What does this stretch of protein surface ask of a partner? The target is ribosomal-protein-alanine N-acetyltransferase from Chitinophaga, an enzyme that acetylates the N-terminal alanine of a ribosomal protein; the sequence shown may be one domain of it. The site mixes greasy patches with acidic and basic side chains, so a binder has to bury oily groups while giving each charge a suitable neighbor. The binder here is a 66-residue minibinder. Nothing below has been measured: structures and outcomes alike are computed predictions.

The target sequence is: MHTDFYPFPSLSTNRLLLRELQLTDDVAIQALRSNADVNTYLERPAAIDLAAARQFITSTNNRFANAEGLYWVITTPSSSQLMGTICLWNYQPADGSVEIGYELMPKYQRQGFMQEAIAAVITFAFTRIQANVIKAEVDVSNQPSIKALQKHGFTEIPHQRLHEILHFELRNK

The starting binder sequence is: MSEYEKQAQEIIKKAAEKMKKLGVTLEELFERDPEAKESVENMILILRGMEGKRLIAEIKEEAKKQ

Computed backbone of the complex, before any changes:
């Protein structure tokens, strides 16, 4: 697996620009991570202050600097407005696995934006990282996310340890 | 092992040990021990989405093993 990318590997799609998280995203990150609909299936504190948002950004940038993950802000070419985020993390070189995670503000949901972002990140994981498998965890009740993963060819794998969390994988062909 | 994986493992072990010693659930631990609650929540604040939910589930699973 190749995990060290400099400069940060921005991605473009038909409608989207996936860019590096910056400290100037602090208000948008605070809004995303405090949003009740976004947090429906996450055990995240209901409200975070701006200092916590900036701490998350700093922590995330440090993970990138240490080649431990990639965290993209979902925007468009014409606007820097944060629509959501998508990441690759939990790198396991021994089995060539990475994990995908994503969040989208409610007003951008159900417009195909997350599907488009997931497709781009899957391609990056298999071609640039050269991962063997992409893993995903999703709350058993999160039907929209389950459907999104299945649409991209992810299949559920048995996992008895955590009953409320489903495990999915997509293998490189 | 990453620094965040090490920090998460230490938090999991400490919270699970306290649950075992007091004979309580994680929710009851948080009600009785604000310092334990703050430690777990501060970790969740720097984690990506499902990482936080995974951390909570791993604390509960670790407490069963102890």
């Amino acid at each position: 697996m190749h995990t060290d990318f400099y400069p940060f590997p921005s991605l473009s799609t038909n409608r989207l620009l996936l860019r590096e998280l910056q400290l100037t995203d602090d208000v948008a990150i605070q809004a995303l991570r405090s949003n009740a609909d976004v947090n429906t299936y996450l055990e995240r504190p209901a409200a975070i202050d701006l200092a916590a948002a900036r701490q998350f950004i700093t922590s995330t940038n440090n993970r990138f600097a240490n080649a431990e993950g990639l965290y993209w802000v979902i925007t468009t070419p014409s606007s820097s407005q944060l629509m959501g985020t998508i990441c690759l993390w939990n790198y396991q070189p021994a089995d060539g696995s990475v994990e995908i995670g994503y969040e989208l503000m409610p007003k951008y949901q159900r417009q195909g934006f997350m599907q488009e972002a997931i497709a781009a990140v899957i391609t990056f994981a298999f071609t640039r990282i050269q991962a063997n498998v992409i893993k995903a965890e999703v709350d058993v009740s999160n039907q929209p996310s389950i459907k999104a993963l299945q649409k991209h060819g992810f299949t559920e794998i048995p996992h008895q340890r955590l009953h409320e969390i489903l495990h999915f994988e997509l293998r490189n062909k | 092992m990453s620094e965040y994986e090490k920090q998460a493992q230490e938090i999991i072990k400490k919270a699970a040990e306290k649950m075992k010693k007091l004979g309580v659930t994680l929710e009851e631990l948080f009600e009785r021990d604000p310092e334990a609650k703050e430690s777990v929540e501060n970790m969740i604040l720097i984690l990506r989405g499902m990482e936080g939910k995974r951390l909570i589930a791993e604390i509960k699973e670790e407490a069963k093993k102890q």

Where do the two meet at the outset? Most of the modelled contacts come from the binder's helix 3, the loop after it and helix 4. Binder L45 lies against target P45, I48 and A52, while binder M50 reaches target L42, V138 and I165. Around them, binder E51, K53 and R54 form salt bridges with target residues of opposite charge. This design is the first template, the version each replacement is compared with.

What does E to L at position 58, on helix 4, do? It is predicted to bind more tightly, and it becomes the template. E58 has no steady contact with the target, whereas L58 rests against target L162. A greasy side chain probably suits that leucine better than a charged one. Nearby, binder A57 and K60 now touch target H163, and E61 hydrogen-bonds to it.

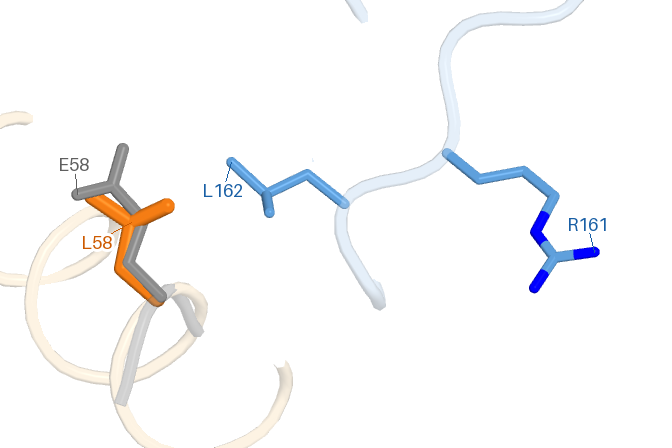
E to L at position 58, with the old side chain in gray, the new one in orange and target residues R161 and L162 in blue. Throughout, dashed lines are the polar contacts of just the one model drawn; the discussion ignores those that don't recur across predictions.

What if K becomes G at position 53, in the middle of helix 4? Predicted binding is greatly reduced, and the template stays. K53 forms salt bridges with target E43 and D139 and also lies against I165. Glycine has no side chain to do any of this, which likely accounts for much of the loss, though the modelled pose is too uncertain to read new contacts.

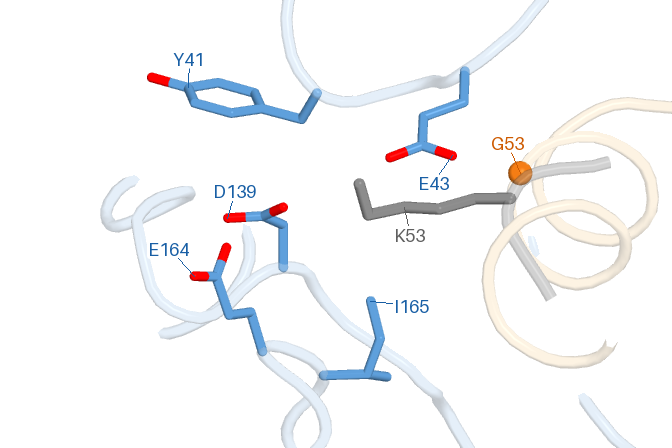
K to G at position 53, shown with target residues Y41, E43, D139, E164 and I165.

And I to T at position 46, on helix 3? Predicted affinity is lower, so this replacement is not kept. Both side chains touch target Q55, and the binder's backbone hydrogen bond to target S59 survives. Threonine is smaller and more polar, which may weaken the packing. The contacts of binder A57, K60 and E61 with target H163 also disappear.

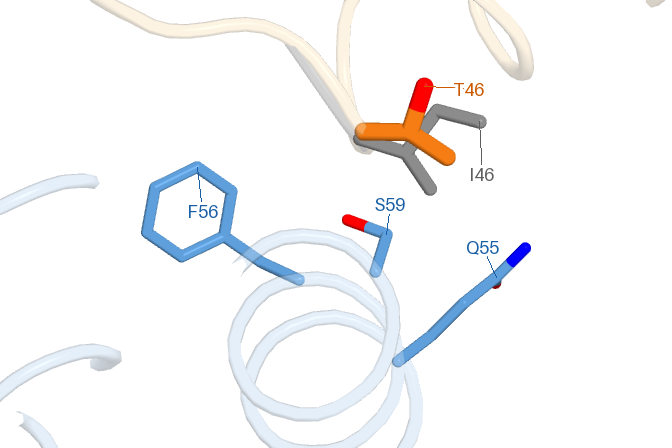
I to T at position 46, shown with target residues Q55, F56 and S59.

How does K to R at position 60, on helix 4, fare? It is computed to be favorable and is carried forward. K60 touches target H163; R60 instead forms a salt bridge with target E43. That pairing of opposite charges may help, even though binder E61 loses its contacts with H163 and K53 no longer lies against E43.

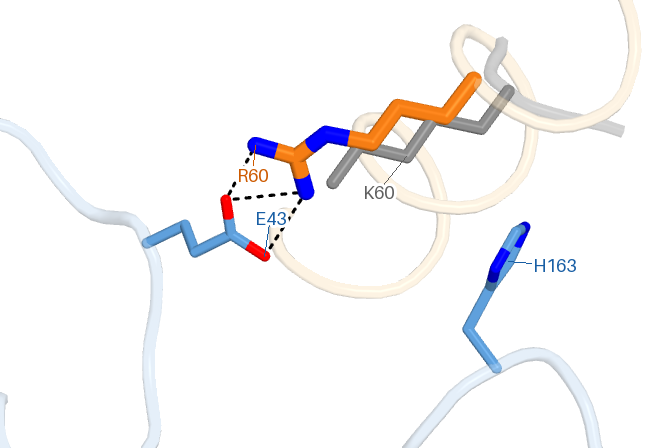
K to R at position 60, shown with target residues E43 and H163.

Can W take the place of L at position 45, on helix 3? This is predicted to diminish binding strongly, and the template is unchanged. L45 sits on target P45 and I48. W45 keeps the backbone hydrogen bond to target R33 and touches more residues, including Q30, R44 and A52. Its bulk may disturb the surroundings, since binder E51 loses its salt bridge with target R63.

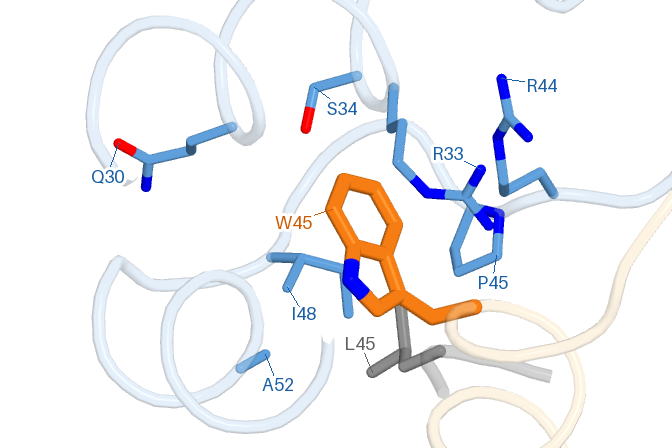
L to W at position 45, shown with target residues Q30, R33, S34, R44, P45, I48 and A52.

What about I to E at position 46? The design is predicted to bind far more weakly, and I46 remains. The isoleucine lies against target Q55 and S59. The glutamate still touches Q55 and gains a hydrogen bond to S59, but placing a charge where a greasy side chain sat is probably costly. Binder R54 also loses its contact with target W89.

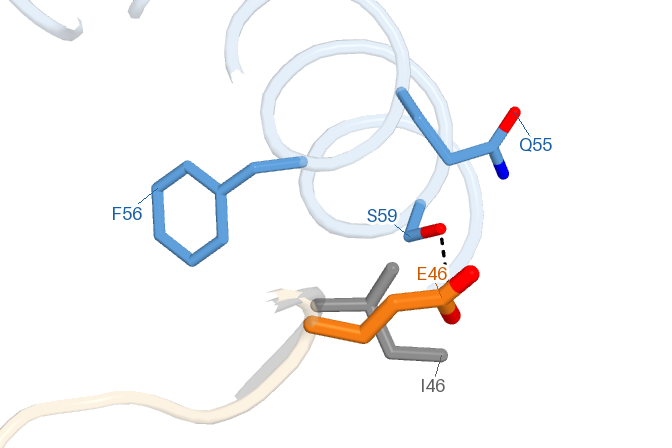
I to E at position 46, shown with target residues Q55, F56 and S59.

Does F work in place of M at position 50, near the start of helix 4? It is computed to be strongly unfavorable, and the template keeps its methionine. Both side chains contact the same target residues: L42, E137, V138 and I165. The contact list therefore does not explain the result; a rigid aromatic ring may simply fit less well than a flexible chain.

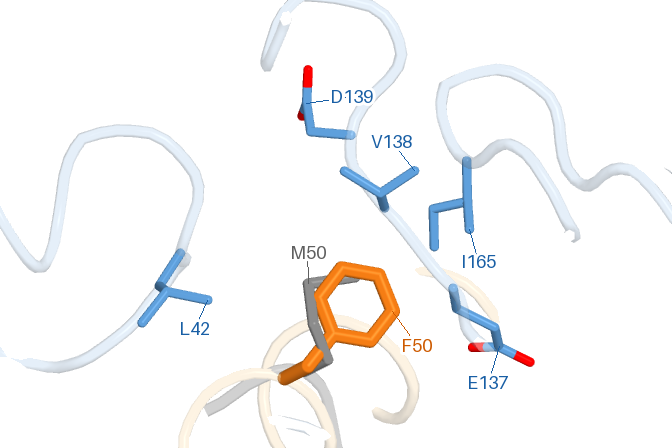
M to F at position 50, shown with target residues L42, E137, V138, D139 and I165.

What follows from E to Q at position 61, toward the end of helix 4? Predicted binding is reduced, and E61 stays. In this template E61 only grazes target L162, while Q61 touches target R161 and hydrogen-bonds to its backbone. More contact, then, but a worse prediction. Losing a negative charge close to a positive arginine is one possible reason.

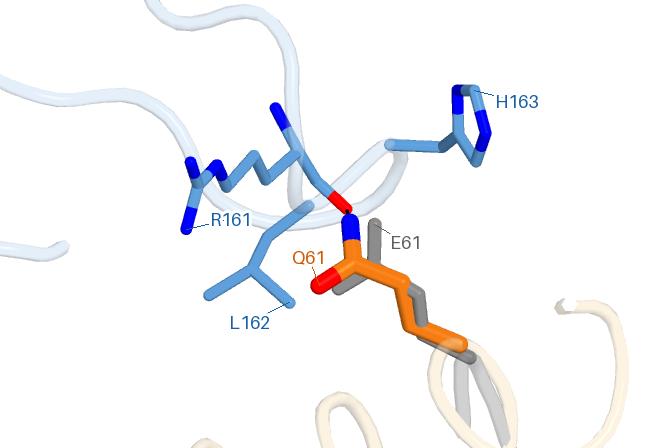
E to Q at position 61, shown with target residues R161, L162 and H163.

Is there room for Y instead of G at position 49, where helix 4 begins? Predicted affinity is much lower, and the glycine is retained. G49 lies close to target R33, L42, R44 and E103 with only slight contact. A large aromatic side chain may be too big for this spot, but the modelled pose is not reliable enough to show where it goes.

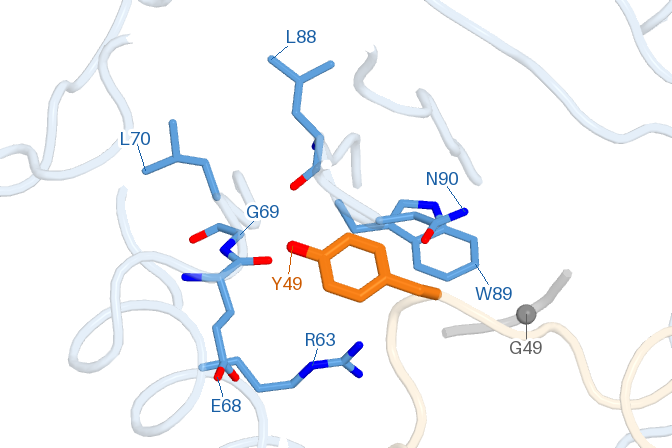
G to Y at position 49, the variant laid onto the earlier design's pose, with target residues R63, E68, G69, L70, L88, W89 and N90.

What does R to H at position 54, on helix 4, change? It is predicted to diminish binding greatly, so the template stands. R54 forms salt bridges with target E99 and E137 and also lies against W89. Histidine is shorter and usually carries little positive charge, so it is likely a poor substitute beside two acids. Its own contacts cannot be read with any assurance.

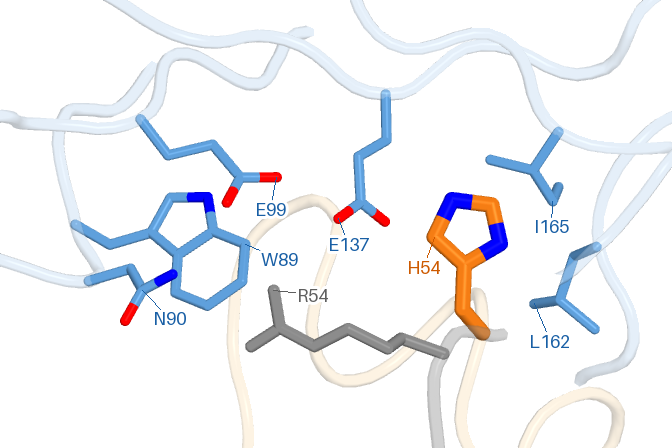
R to H at position 54, shown with target residues W89, N90, E99, E137, L162 and I165.

What if R is replaced by G at position 48, in the loop before helix 4? Predicted binding is improved, and this version becomes the template. R48 touches target Y71, C87 and W89 but sits near R63, another positive charge. G48 makes hardly any contact, so relief from that repulsion is a plausible gain. Binder E51 also picks up a hydrogen bond to target N90, although R54 no longer touches W89.

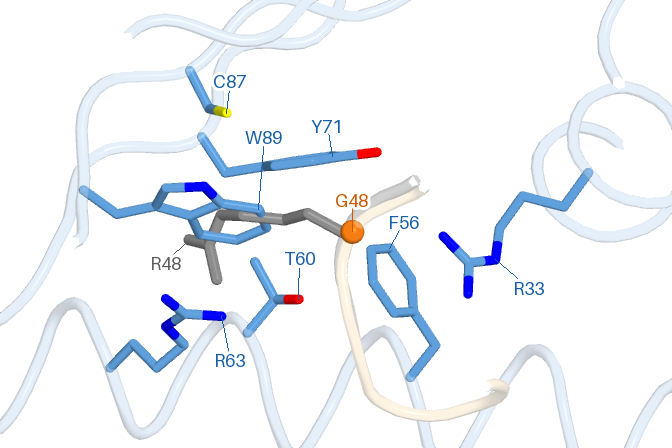
R to G at position 48, shown with target residues R33, F56, T60, R63, Y71, C87 and W89.

And Y at position 50, in place of M? The replacement is predicted to weaken binding severely, and it is dropped. M50 fits against target L42, E137, V138 and I165. Tyrosine brings a bulky ring and a polar hydroxyl to this largely greasy spot, which may suit it badly. The model does not settle on a dependable pose, so its contacts stay unknown.

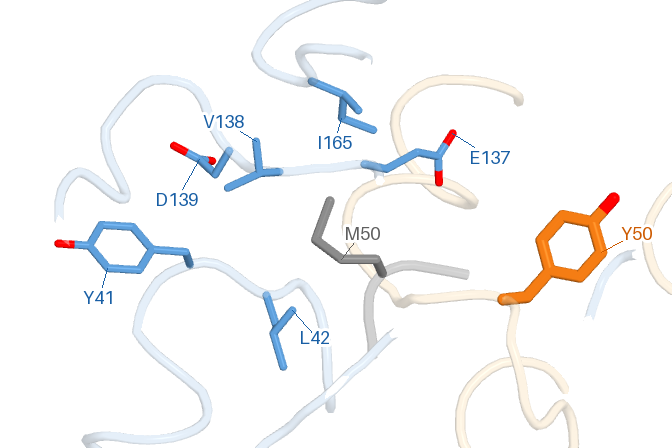
M to Y at position 50, the variant laid onto the earlier design's pose, with target residues Y41, L42, E137, V138, D139 and I165.

How does Y compare with R at position 60? It is predicted to bind more weakly, and R60 stays. Both side chains touch target H163, so that contact does not separate them. Tyrosine lacks arginine's positive charge, which may matter with target E43 nearby. Binder L58 also loses its contact with target L162, though K53 regains a salt bridge with E43.

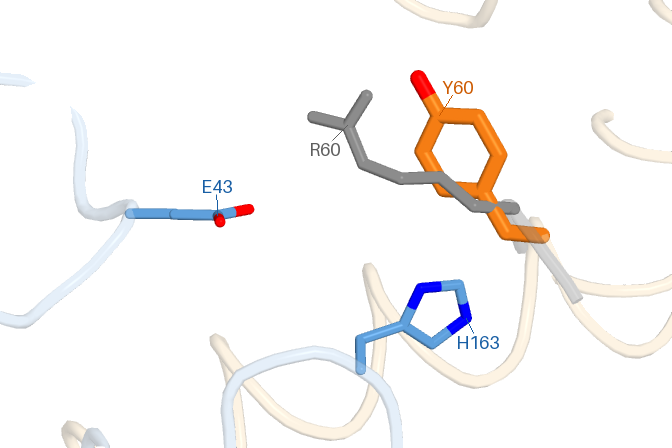
R to Y at position 60, shown with target residues E43 and H163.

Would F serve better than I at position 46? Predicted affinity is lower, and the isoleucine is kept. F46 touches target Q55, as I46 does, and adds S59, along with a backbone hydrogen bond there. The larger ring may come at a cost elsewhere: binder E51 loses its hydrogen bond to target N90, and A57 loses H163.

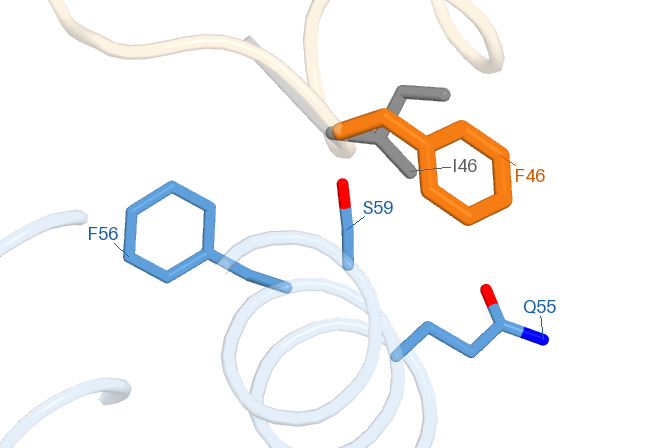
I to F at position 46, shown with target residues Q55, F56 and S59.

What does A to V at position 57, on helix 4, bring? It is computed to be unfavorable, and the template does not change. A57 lies against target L162 and H163, and V57 adds I165. The extra bulk may crowd the helix against the target, as binder K53 loses its hydrogen bond to the backbone of target Y41 and E51 loses N90.

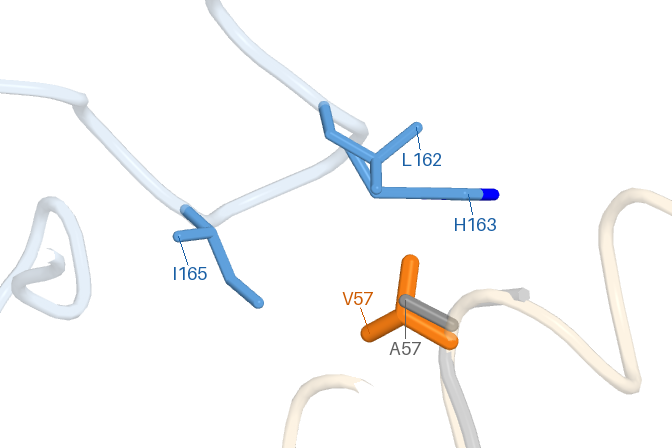
A to V at position 57, shown with target residues L162, H163 and I165.

What happens with L to H at position 47, in the loop after helix 3? Binding is predicted to be much weaker, and L47 remains. The backbone hydrogen bond to target R33 is present either way, and H47 also touches target R63. Swapping a greasy side chain for a polar one may be the cost. Binder Y4 loses its own contact with R63.

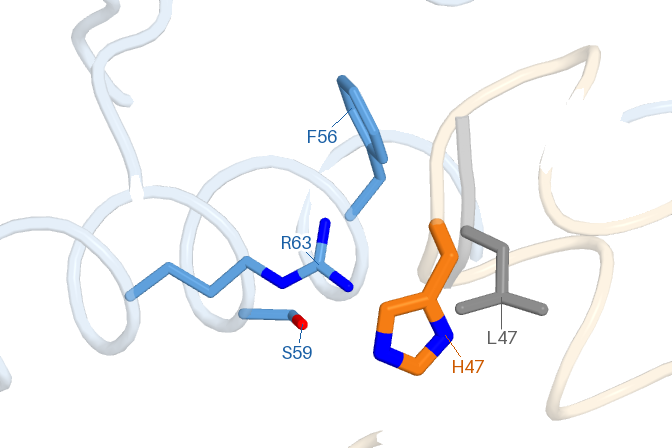
L to H at position 47, shown with target residues F56, S59 and R63.

Can L replace E at position 41, on helix 3? Predicted binding falls sharply, and the glutamate is kept. E41 lies against target P45, a contact that a leucine might be expected to manage too. The replacement removes a negative charge, but the known contacts do not show why that should matter so much, and the new pose is too uncertain to help.

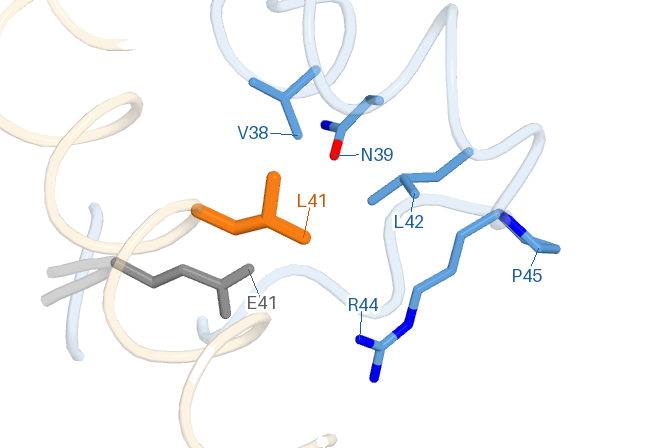
E to L at position 41, shown with target residues V38, N39, L42, R44 and P45.

Is K enough where R stands at position 54? It is computed to be highly unfavorable, and R54 stays. Arginine bridges target E99 and E137, while K54 keeps only the salt bridge with E137. Positive charge alone therefore seems insufficient; losing one acidic partner is a likely part of the cost. Binder E51 and K53 lose contacts as well.

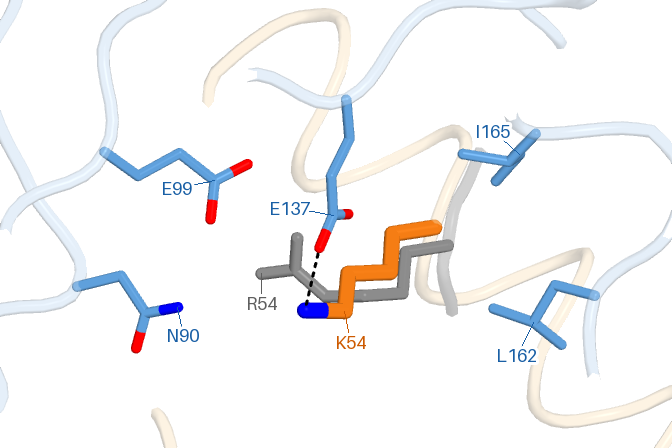
R to K at position 54, shown with target residues N90, E99, E137, L162 and I165.

Which design stands at the end? It is the starting binder with L58, R60 and G48, and it is predicted to bind far more tightly than the start.

The best design's sequence is: MSEYEKQAQEIIKKAAEKMKKLGVTLEELFERDPEAKESVENMILILGGMEGKRLIALIREEAKKQ

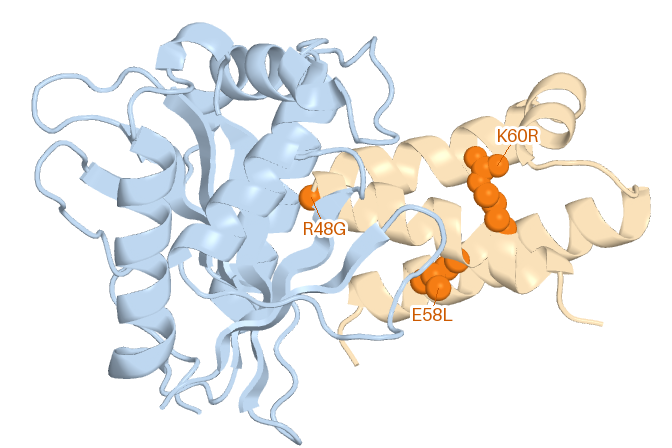
The whole final complex, with the target in pale blue, the binder in pale orange and the side chains that differ from the start as orange spheres.

So what does this target want from a binder? The predictions favor a greasy core of moderate size: L45 against target P45 and I48, I46 beside Q55, and M50 among L42, V138 and I165. Larger aromatic side chains at these positions all come out as predicted losses, even where they add contacts, and so do T and E at position 46. L47 is also best left greasy.

Around that core, charge needs matching. R54 is favored beside target E99 and E137, where neither K nor H suffices, and K53 answers E43 and D139, though only glycine was tried in its place. At position 60, R is favored over K and Y, but its salt bridge with E43 is not kept in the final model, so the reason stays open. E41 and E61 are better kept, for reasons the contacts leave unclear.

Small residues matter too. The predictions favor G48 over an arginine near target R63, G49 over tyrosine, and A57 over valine, while L58 makes use of target L162. What to avoid is added bulk in tight places, like charges facing each other, and the assumption that more contacts must raise predicted affinity.